# Side-chain requirements for a nanobody against HPr

The target was HPr from Leptotrichiaceae, the phosphocarrier protein of the bacterial phosphotransferase system. The site combined a largely hydrophobic helical patch with neighbouring loops and strands bearing polar and charged residues.

Target sequence: MNKIKVKVLNEQGIHARPSTKICAITNKFSGNVFFRCDGENYDAKNIMTILLIGLEKGREFEIIADSGNEKEEMDLLNSLQRLIEIEQFN

Starting nanobody (VHH, 118 residues): ELQLVESGGGLVQAGGSLTVSCAASGRTDSILSAGWSRQAPGKERELVAVIRRSGSTYYADTVKGRFTISRDNAKNTLYLQMNSLKPEDTAMYYCAARILGPGSKIYWGQGTQVTVSG

Backbone model:
Amino acid sequence: MNKIKVKVLNEQGIHARPSTKICAITNKFSGNVFFRCDGENYDAKNIMTILLIGLEKGREFEIIADSGNEKEEMDLLNSLQRLIEIEQFN
Amino acid sequence: ELQLVESGGGLVQAGGSLTVSCAASGRTDSILSAGWSRQAPGKERELVAVIRRSGSTYYADTVKGRFTISRDNAKNTLYLQMNSLKPEDTAMYYCAARILGPGSKIYWGQGTQVTVSG
Repeated sequence: MNKIKVKVLNEQGIHARPSTKICAITNKFSGNVFFRCDGENYDAKNIMTILLIGLEKGREFEIIADSGNEKEEMDLLNSLQRLIEIEQFN
Repeated sequence: ELQLVESGGGLVQAGGSLTVSCAASGRTDSILSAGWSRQAPGKERELVAVIRRSGSTYYADTVKGRFTISRDNAKNTLYLQMNSLKPEDTAMYYCAARILGPGSKIYWGQGTQVTVSG
């Protein structure tokens, strides 16, 4: 299990299109993926869950990846960090 | 503490319209966002629509242009207006809501059946 902390940087936040892009990545991962915020873990493979969280610009949250394979976990986390903080869903 | 009860499902002919409702009780002032999903027999549950506290909405491509999600804060009720219904819309429709507070959670209703005959 590995985790990283990320921050939402794009103006619109994690709305419709960003959530679709997140799920395209998380649904290819063999293990569990969670977004942790507000003291709770949310299934990041479920697009309705991501949309219900309502992660807006400026929100910080953790991404937790757990497959039992450290390389796969870190590759997933790095892909999501790039999408969220570098590409900002472009 | 939050309870969600769906209603308004039923039998409708193809091309018809139907509104399903989700009545919320309990910690209704804590609701941050709400939405609808559906599950047809033998299929996986799929997203239908979401509305956030801000009023922002999202629709699945399969229902966009035909379905409208809305809420009445005075009645603590979430609505899904379904127009131009197709047999493929036949499913159990579930509402969900996310609340603010310690152990922020997503609550689900028990569902209401919509059957489109055609």

All structures and binding outcomes described here were computed, not measured. Numbering is sequential along each chain rather than by an antibody scheme, and residues belong to the binder unless labelled HPr. Each step was made from, and compared with, the best design so far, termed the reference.

## CDR3 and the strands of HPr

Step 1 introduced G101S+G103Y in CDR3, where G101 grazed HPr D38 and G103 grazed HPr E40. The model suggested that this variant may well bind more tightly, and it became the reference. S101 had no steady contact, Y103 still only grazed HPr E40, and R52 lost its packing against HPr G54. These contacts did not explain the gain.

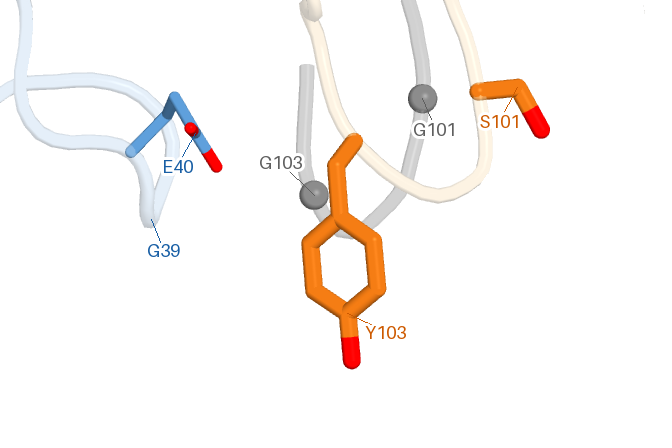
G101S+G103Y near HPr G39 and E40, with old side chains in gray, new ones in orange and target residues in blue. Here and below, any dashes link polar atoms that lie close in one sampled model; some don't hold up in repeat predictions, and the text doesn't count them.

Step 2 tested Y103F+I106V. Y103 lay at the edge of HPr E40, while I106 packed against HPr Y42, T49 and L52. The binder was predicted to bind far more loosely, and the reference was retained. No reliable pose emerged. Shortening I106 may have weakened its hydrophobic packing, although the two substitutions were not separated.

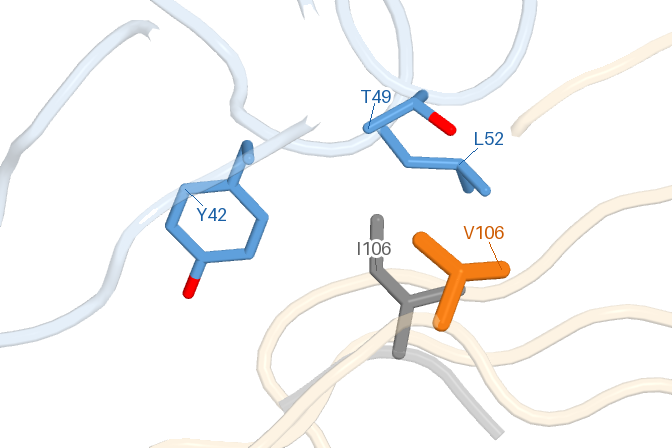
I106V with HPr Y42, T49 and L52.

Step 3 made R98L+K105I. R98 formed a salt bridge with HPr D38, packed against HPr L52 and I53, and hydrogen-bonded to the latter's backbone; K105 only brushed HPr E40 and Y42. The computed binding call was a large loss, and the pair was dropped. The binder could not be placed with confidence. Leucine cannot reproduce arginine's polar interactions, a plausible cause, though K105I may have contributed.

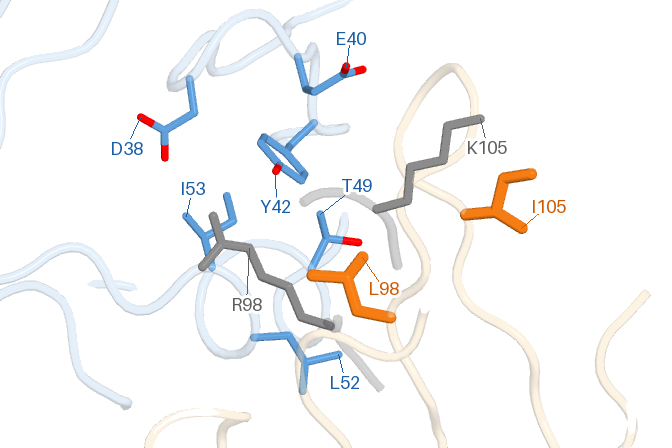
R98L+K105I with HPr D38, E40, Y42, L52 and I53.

## CDR1 and the helical patch

Step 4 combined S33Y+Y58F. In CDR1, S33 rested on HPr L52 and hydrogen-bonded to its backbone; in CDR2, Y58 packed against HPr A16. In short, much worse binding was predicted, and the reference stood. The model found no dependable pose. Tyrosine was possibly too large for position 33, although the loss of the Y58 hydroxyl could also have mattered.

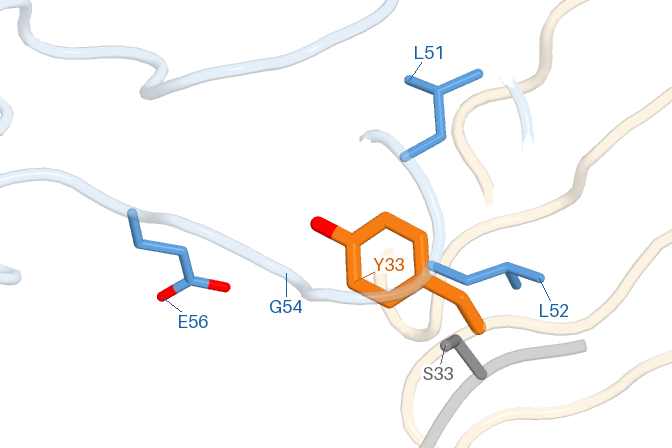
S33Y with HPr L51, L52, G54 and E56.

Step 5 changed the same serine on HPr L52 by itself, as S33A. The substitution was classified as affinity-reducing in the prediction and was set aside. A33 kept the packing but lost the hydrogen bond, while R52 gained one to the HPr I14 backbone. In this background, the new bond apparently did not make up for the missing hydroxyl.

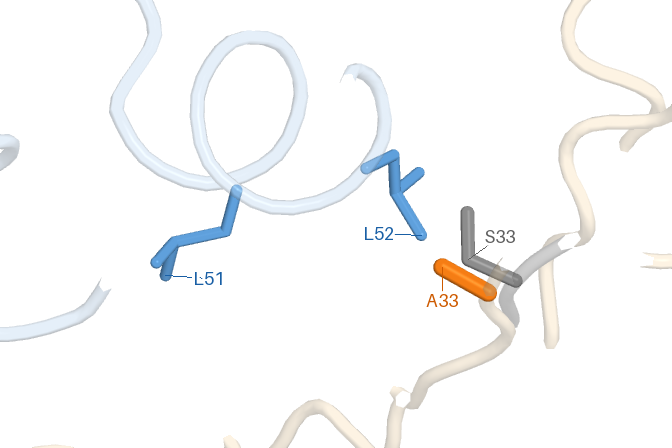
S33A with HPr L51 and L52.

Step 6 paired A34S+S104N. A34 made marginal contact with HPr L52, and the backbone of S104, in CDR3, hydrogen-bonded to HPr Y42. The modelled result read as a probable large loss in affinity, so neither was kept. With no trustworthy pose, the contacts offered no explanation.

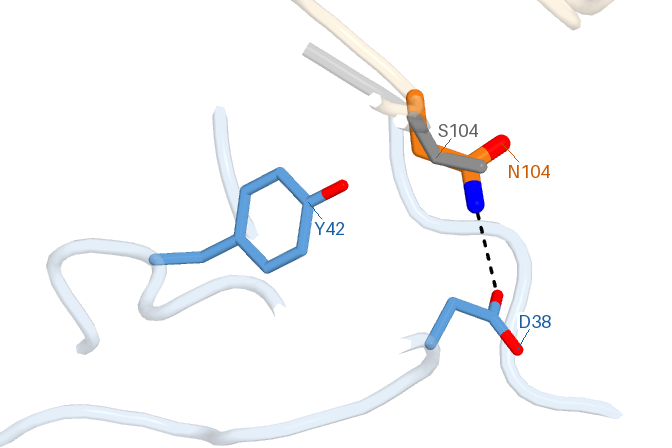
S104N with HPr D38 and Y42.

## CDR2 and its neighbouring loops

Step 7 introduced R52Q+S56R+Y103G. In CDR2, R52 lightly touched HPr I14 and G54 and S56 had no steady partner; Y103 grazed HPr E40. The prediction was that this variant may well bind more tightly, and it became the reference. Q52 hydrogen-bonded to the backbones of HPr I14 and L51, R56 packed against HPr H15, and G103 skimmed HPr D38, E40 and Y42. The added CDR2 contacts probably helped, but no substitution was isolated.

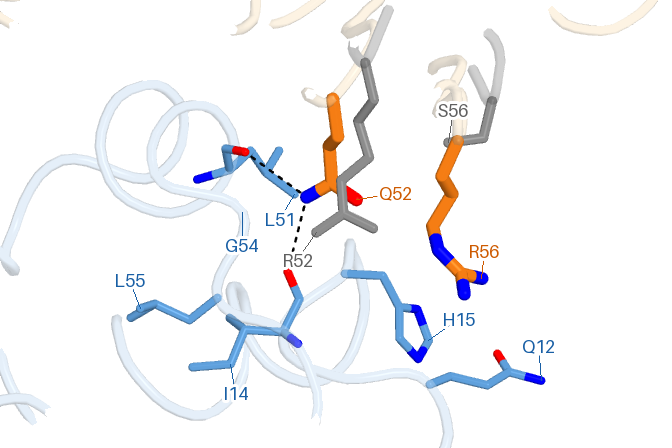
R52Q+S56R with HPr Q12, I14, H15, L51 and G54.

Step 8 applied S33A+S101G. S33 still packed against and hydrogen-bonded to HPr L52, whereas S101 had no stable contact. The binder was predicted to bind tighter, and both substitutions were carried forward. A33 retained only the packing, G101 grazed HPr D38, and the pose shifted. Framework L47 and CDR2 V50 now reached HPr L52, and R53 formed a salt bridge with HPr E56. In exchange, S104 lost its bond to HPr Y42, I106 left HPr T49, and W108 left HPr M48. Since S33A alone had been unfavorable in step 5, either its effect depended on the surrounding sequence or S101G outweighed it.

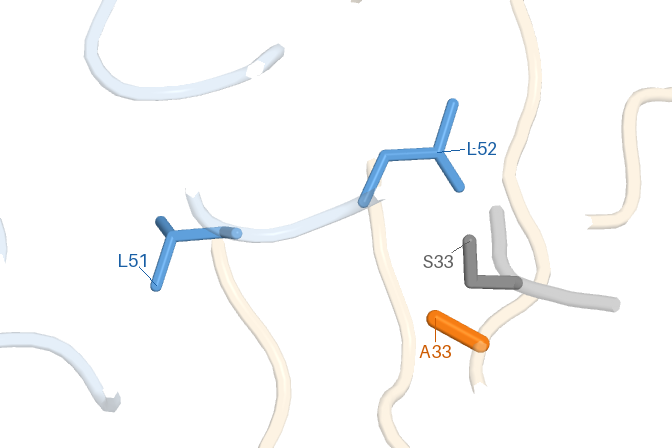
S33A beside HPr L51 and L52.

Step 9 tested A33D+R98F. A33 sat against HPr L52. R98 paired with HPr D38, hydrogen-bonded to HPr Y42 and packed against HPr I53, close to the like charge of HPr R59. The predicted call was a large loss, leaving the reference unchanged. No pose was well supported. A carboxylate beside a leucine and the removal of a salt bridge were both plausible costs.

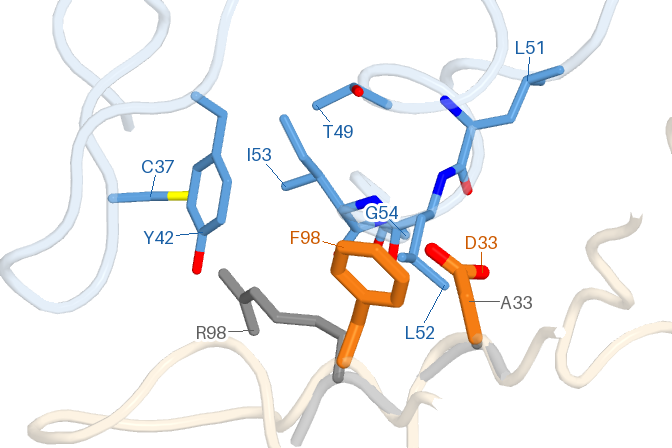
A33D+R98F, laid onto the reference pose, with HPr C37, Y42, L51, L52 and I53.

Step 10 made Q52Y+G101S+S104I. Q52 bonded to the HPr I14 and L51 backbones, G101 brushed HPr D38, and S104 had no steady contact. In brief, binding was expected to be far worse, and the variant was discarded. In a shifted pose, Y52 only grazed HPr H15 and L51, S101 lacked a partner, and the R53 salt bridge disappeared. I104 packed against HPr Y42 and I53 and bonded to the former through its backbone, but this apparently could not offset the lost CDR2 interactions.

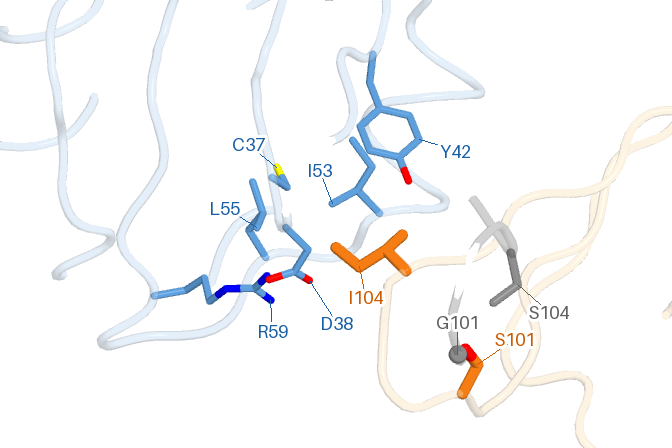
G101S+S104I with HPr D38, Y42, I53 and R59, the reference binder laid onto the new pose.

Step 11 combined A33L+Y58I. A33 contacted HPr L52, and Y58 lay across HPr A16, M48 and L51. The pair was classified by the model as strongly affinity-reducing and was not retained. Its placement was uncertain. Leucine may have crowded position 33, and isoleucine may have covered less of the patch than the aromatic ring.

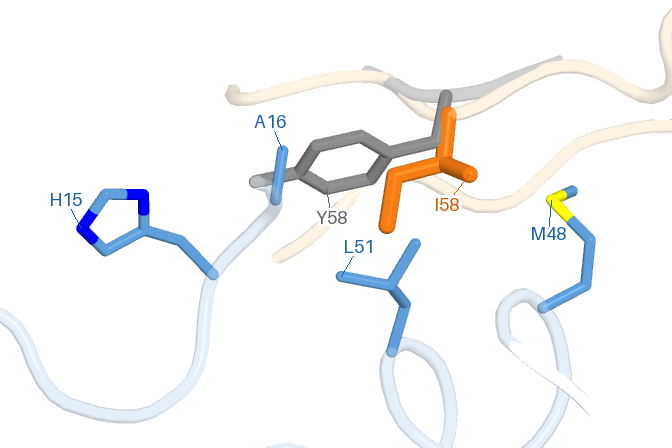
Y58I, laid onto the reference pose, with HPr H15, A16, M48 and L51.

Step 12 introduced D29F+Q52R+R56S. D29, in CDR1, had no steady contact, Q52 held its two backbone bonds, and R56 hydrogen-bonded to HPr Q12 and packed against HPr H15. The prediction read as a probable steep loss in affinity, and the reference stayed. R52 preserved both bonds and touched HPr G54, but neither F29 nor S56 engaged the target. The pose moved, breaking the R53 salt bridge and taking L47 and V50 off HPr L52. Lost contact at position 56 was a likely contributor.

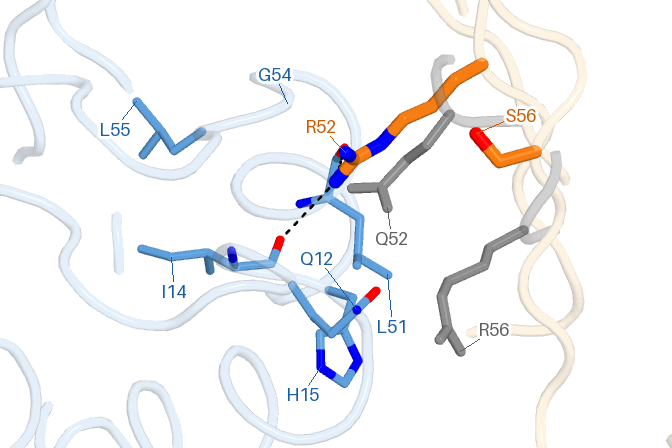
Q52R+R56S with HPr Q12, I14, H15, L51 and G54.

Step 13 tested Q52Y+R56S+Y58F, altering the residues that bonded to HPr I14 and L51, met HPr Q12 and H15, and covered HPr A16, M48 and L51, respectively. The model suggested that this variant may well bind far less tightly, and it was dropped. Y52 packed against HPr L51 and G54 but kept only the bond to HPr L51, S56 had no steady partner, and F58 missed HPr M48. The pose shifted and the R53 salt bridge was lost, suggesting a general loosening of CDR2.

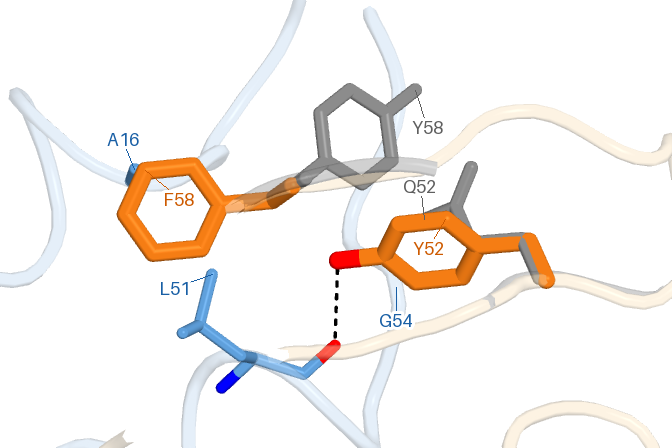
Q52Y+Y58F with HPr A16, L51 and G54, the reference binder laid onto the new pose.

## The flanks at HPr H15 and D38

Step 14 made the single substitution R56F, replacing the arginine that bonded to HPr Q12 and rested on HPr H15. The binder was predicted to bind tighter and became the reference. F56 packed against both residues, and Y58 additionally reached HPr I47. A flat aromatic face probably suited this loop better than a flexible, charged side chain, even without the hydrogen bond.

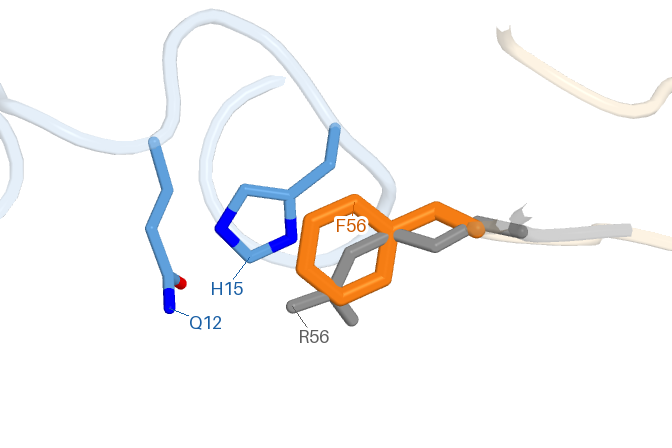
R56F with HPr Q12 and H15.

Step 15 combined A33K+Q52V+F56L. A33 touched HPr L52, Q52 bonded to the HPr I14 and L51 backbones, and F56 covered HPr Q12 and H15. The computed call was a large loss, and the reference was kept. No credible pose resulted. Lysine's bulk and charge, valine's lack of side-chain hydrogen bonding, and the missing ring could each have contributed.

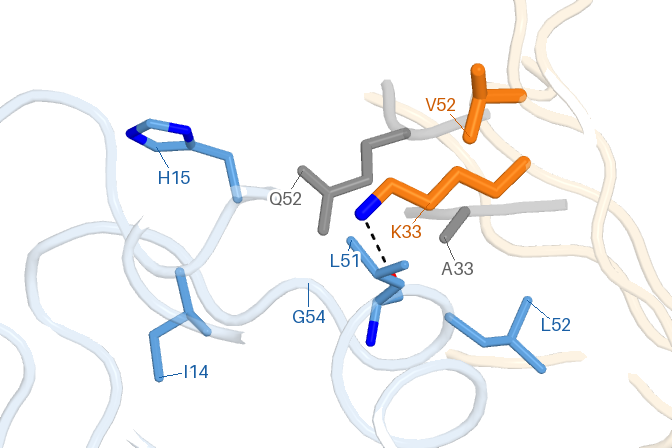
A33K+Q52V with HPr I14, H15, L51, L52 and G54.

Step 16 introduced R98M+L100D. R98 held its salt bridge with HPr D38 and both bonded to and packed against HPr Y42 and I53, while L100 skimmed HPr R59. In short, worse binding was predicted, and the pair was not adopted. M98 kept only the packing against HPr I53. D100 formed a salt bridge with HPr R59 but lay near the like charge of HPr E56. Elsewhere, S104 and I106 gained backbone hydrogen bonds and L32 reached HPr E56, while F56 lost both its contacts. The new interactions seemingly gave only partial compensation.

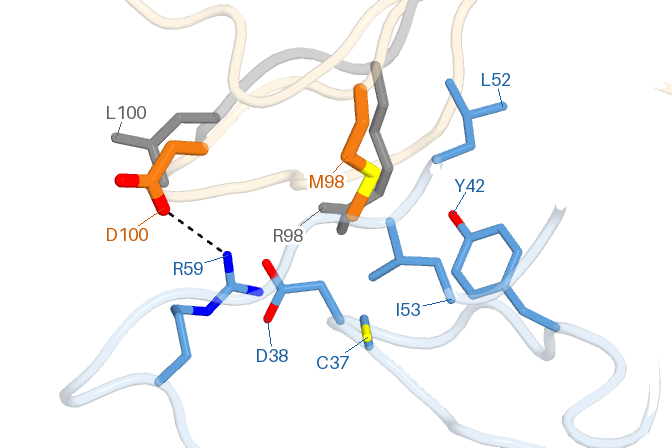
R98M+L100D with HPr D38, Y42, I53 and R59.

## The interface as a whole

The best design came from step 14 and was predicted to bind far better than the start. Its net substitutions were S33A+R52Q+S56F, as positions 101 and 103 had returned to glycine.

Final sequence: ELQLVESGGGLVQAGGSLTVSCAASGRTDSILAAGWSRQAPGKERELVAVIQRSGFTYYADTVKGRFTISRDNAKNTLYLQMNSLKPEDTAMYYCAARILGPGSKIYWGQGTQVTVSG

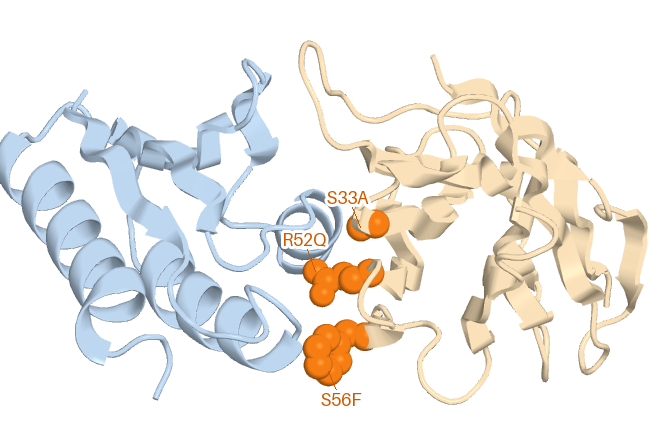
The final complex, with HPr in pale blue, the binder in pale orange and side chains that differ from the start as orange spheres.

The predictions favored a hydrophobic centre, with L47, V50, Y58 and I106 covering the helical patch around HPr M48, L51 and L52. In CDR2, they favored glutamine at 52 to hydrogen-bond to the HPr I14 and L51 backbones, an aromatic ring at 56 against HPr Q12 and H15, and a pose that let R53 pair with HPr E56. In CDR3, they favored arginine at 98, which engaged HPr D38, Y42 and I53 together. Position 33 was best kept small, with the choice of serine or alanine apparently depending on context.

The changes to avoid, inferred mostly from combined substitutions, were bulky or charged residues at 33, tyrosine or valine at 52, a return to serine at 56, nonpolar replacements for R98, and trimming of Y58 or I106.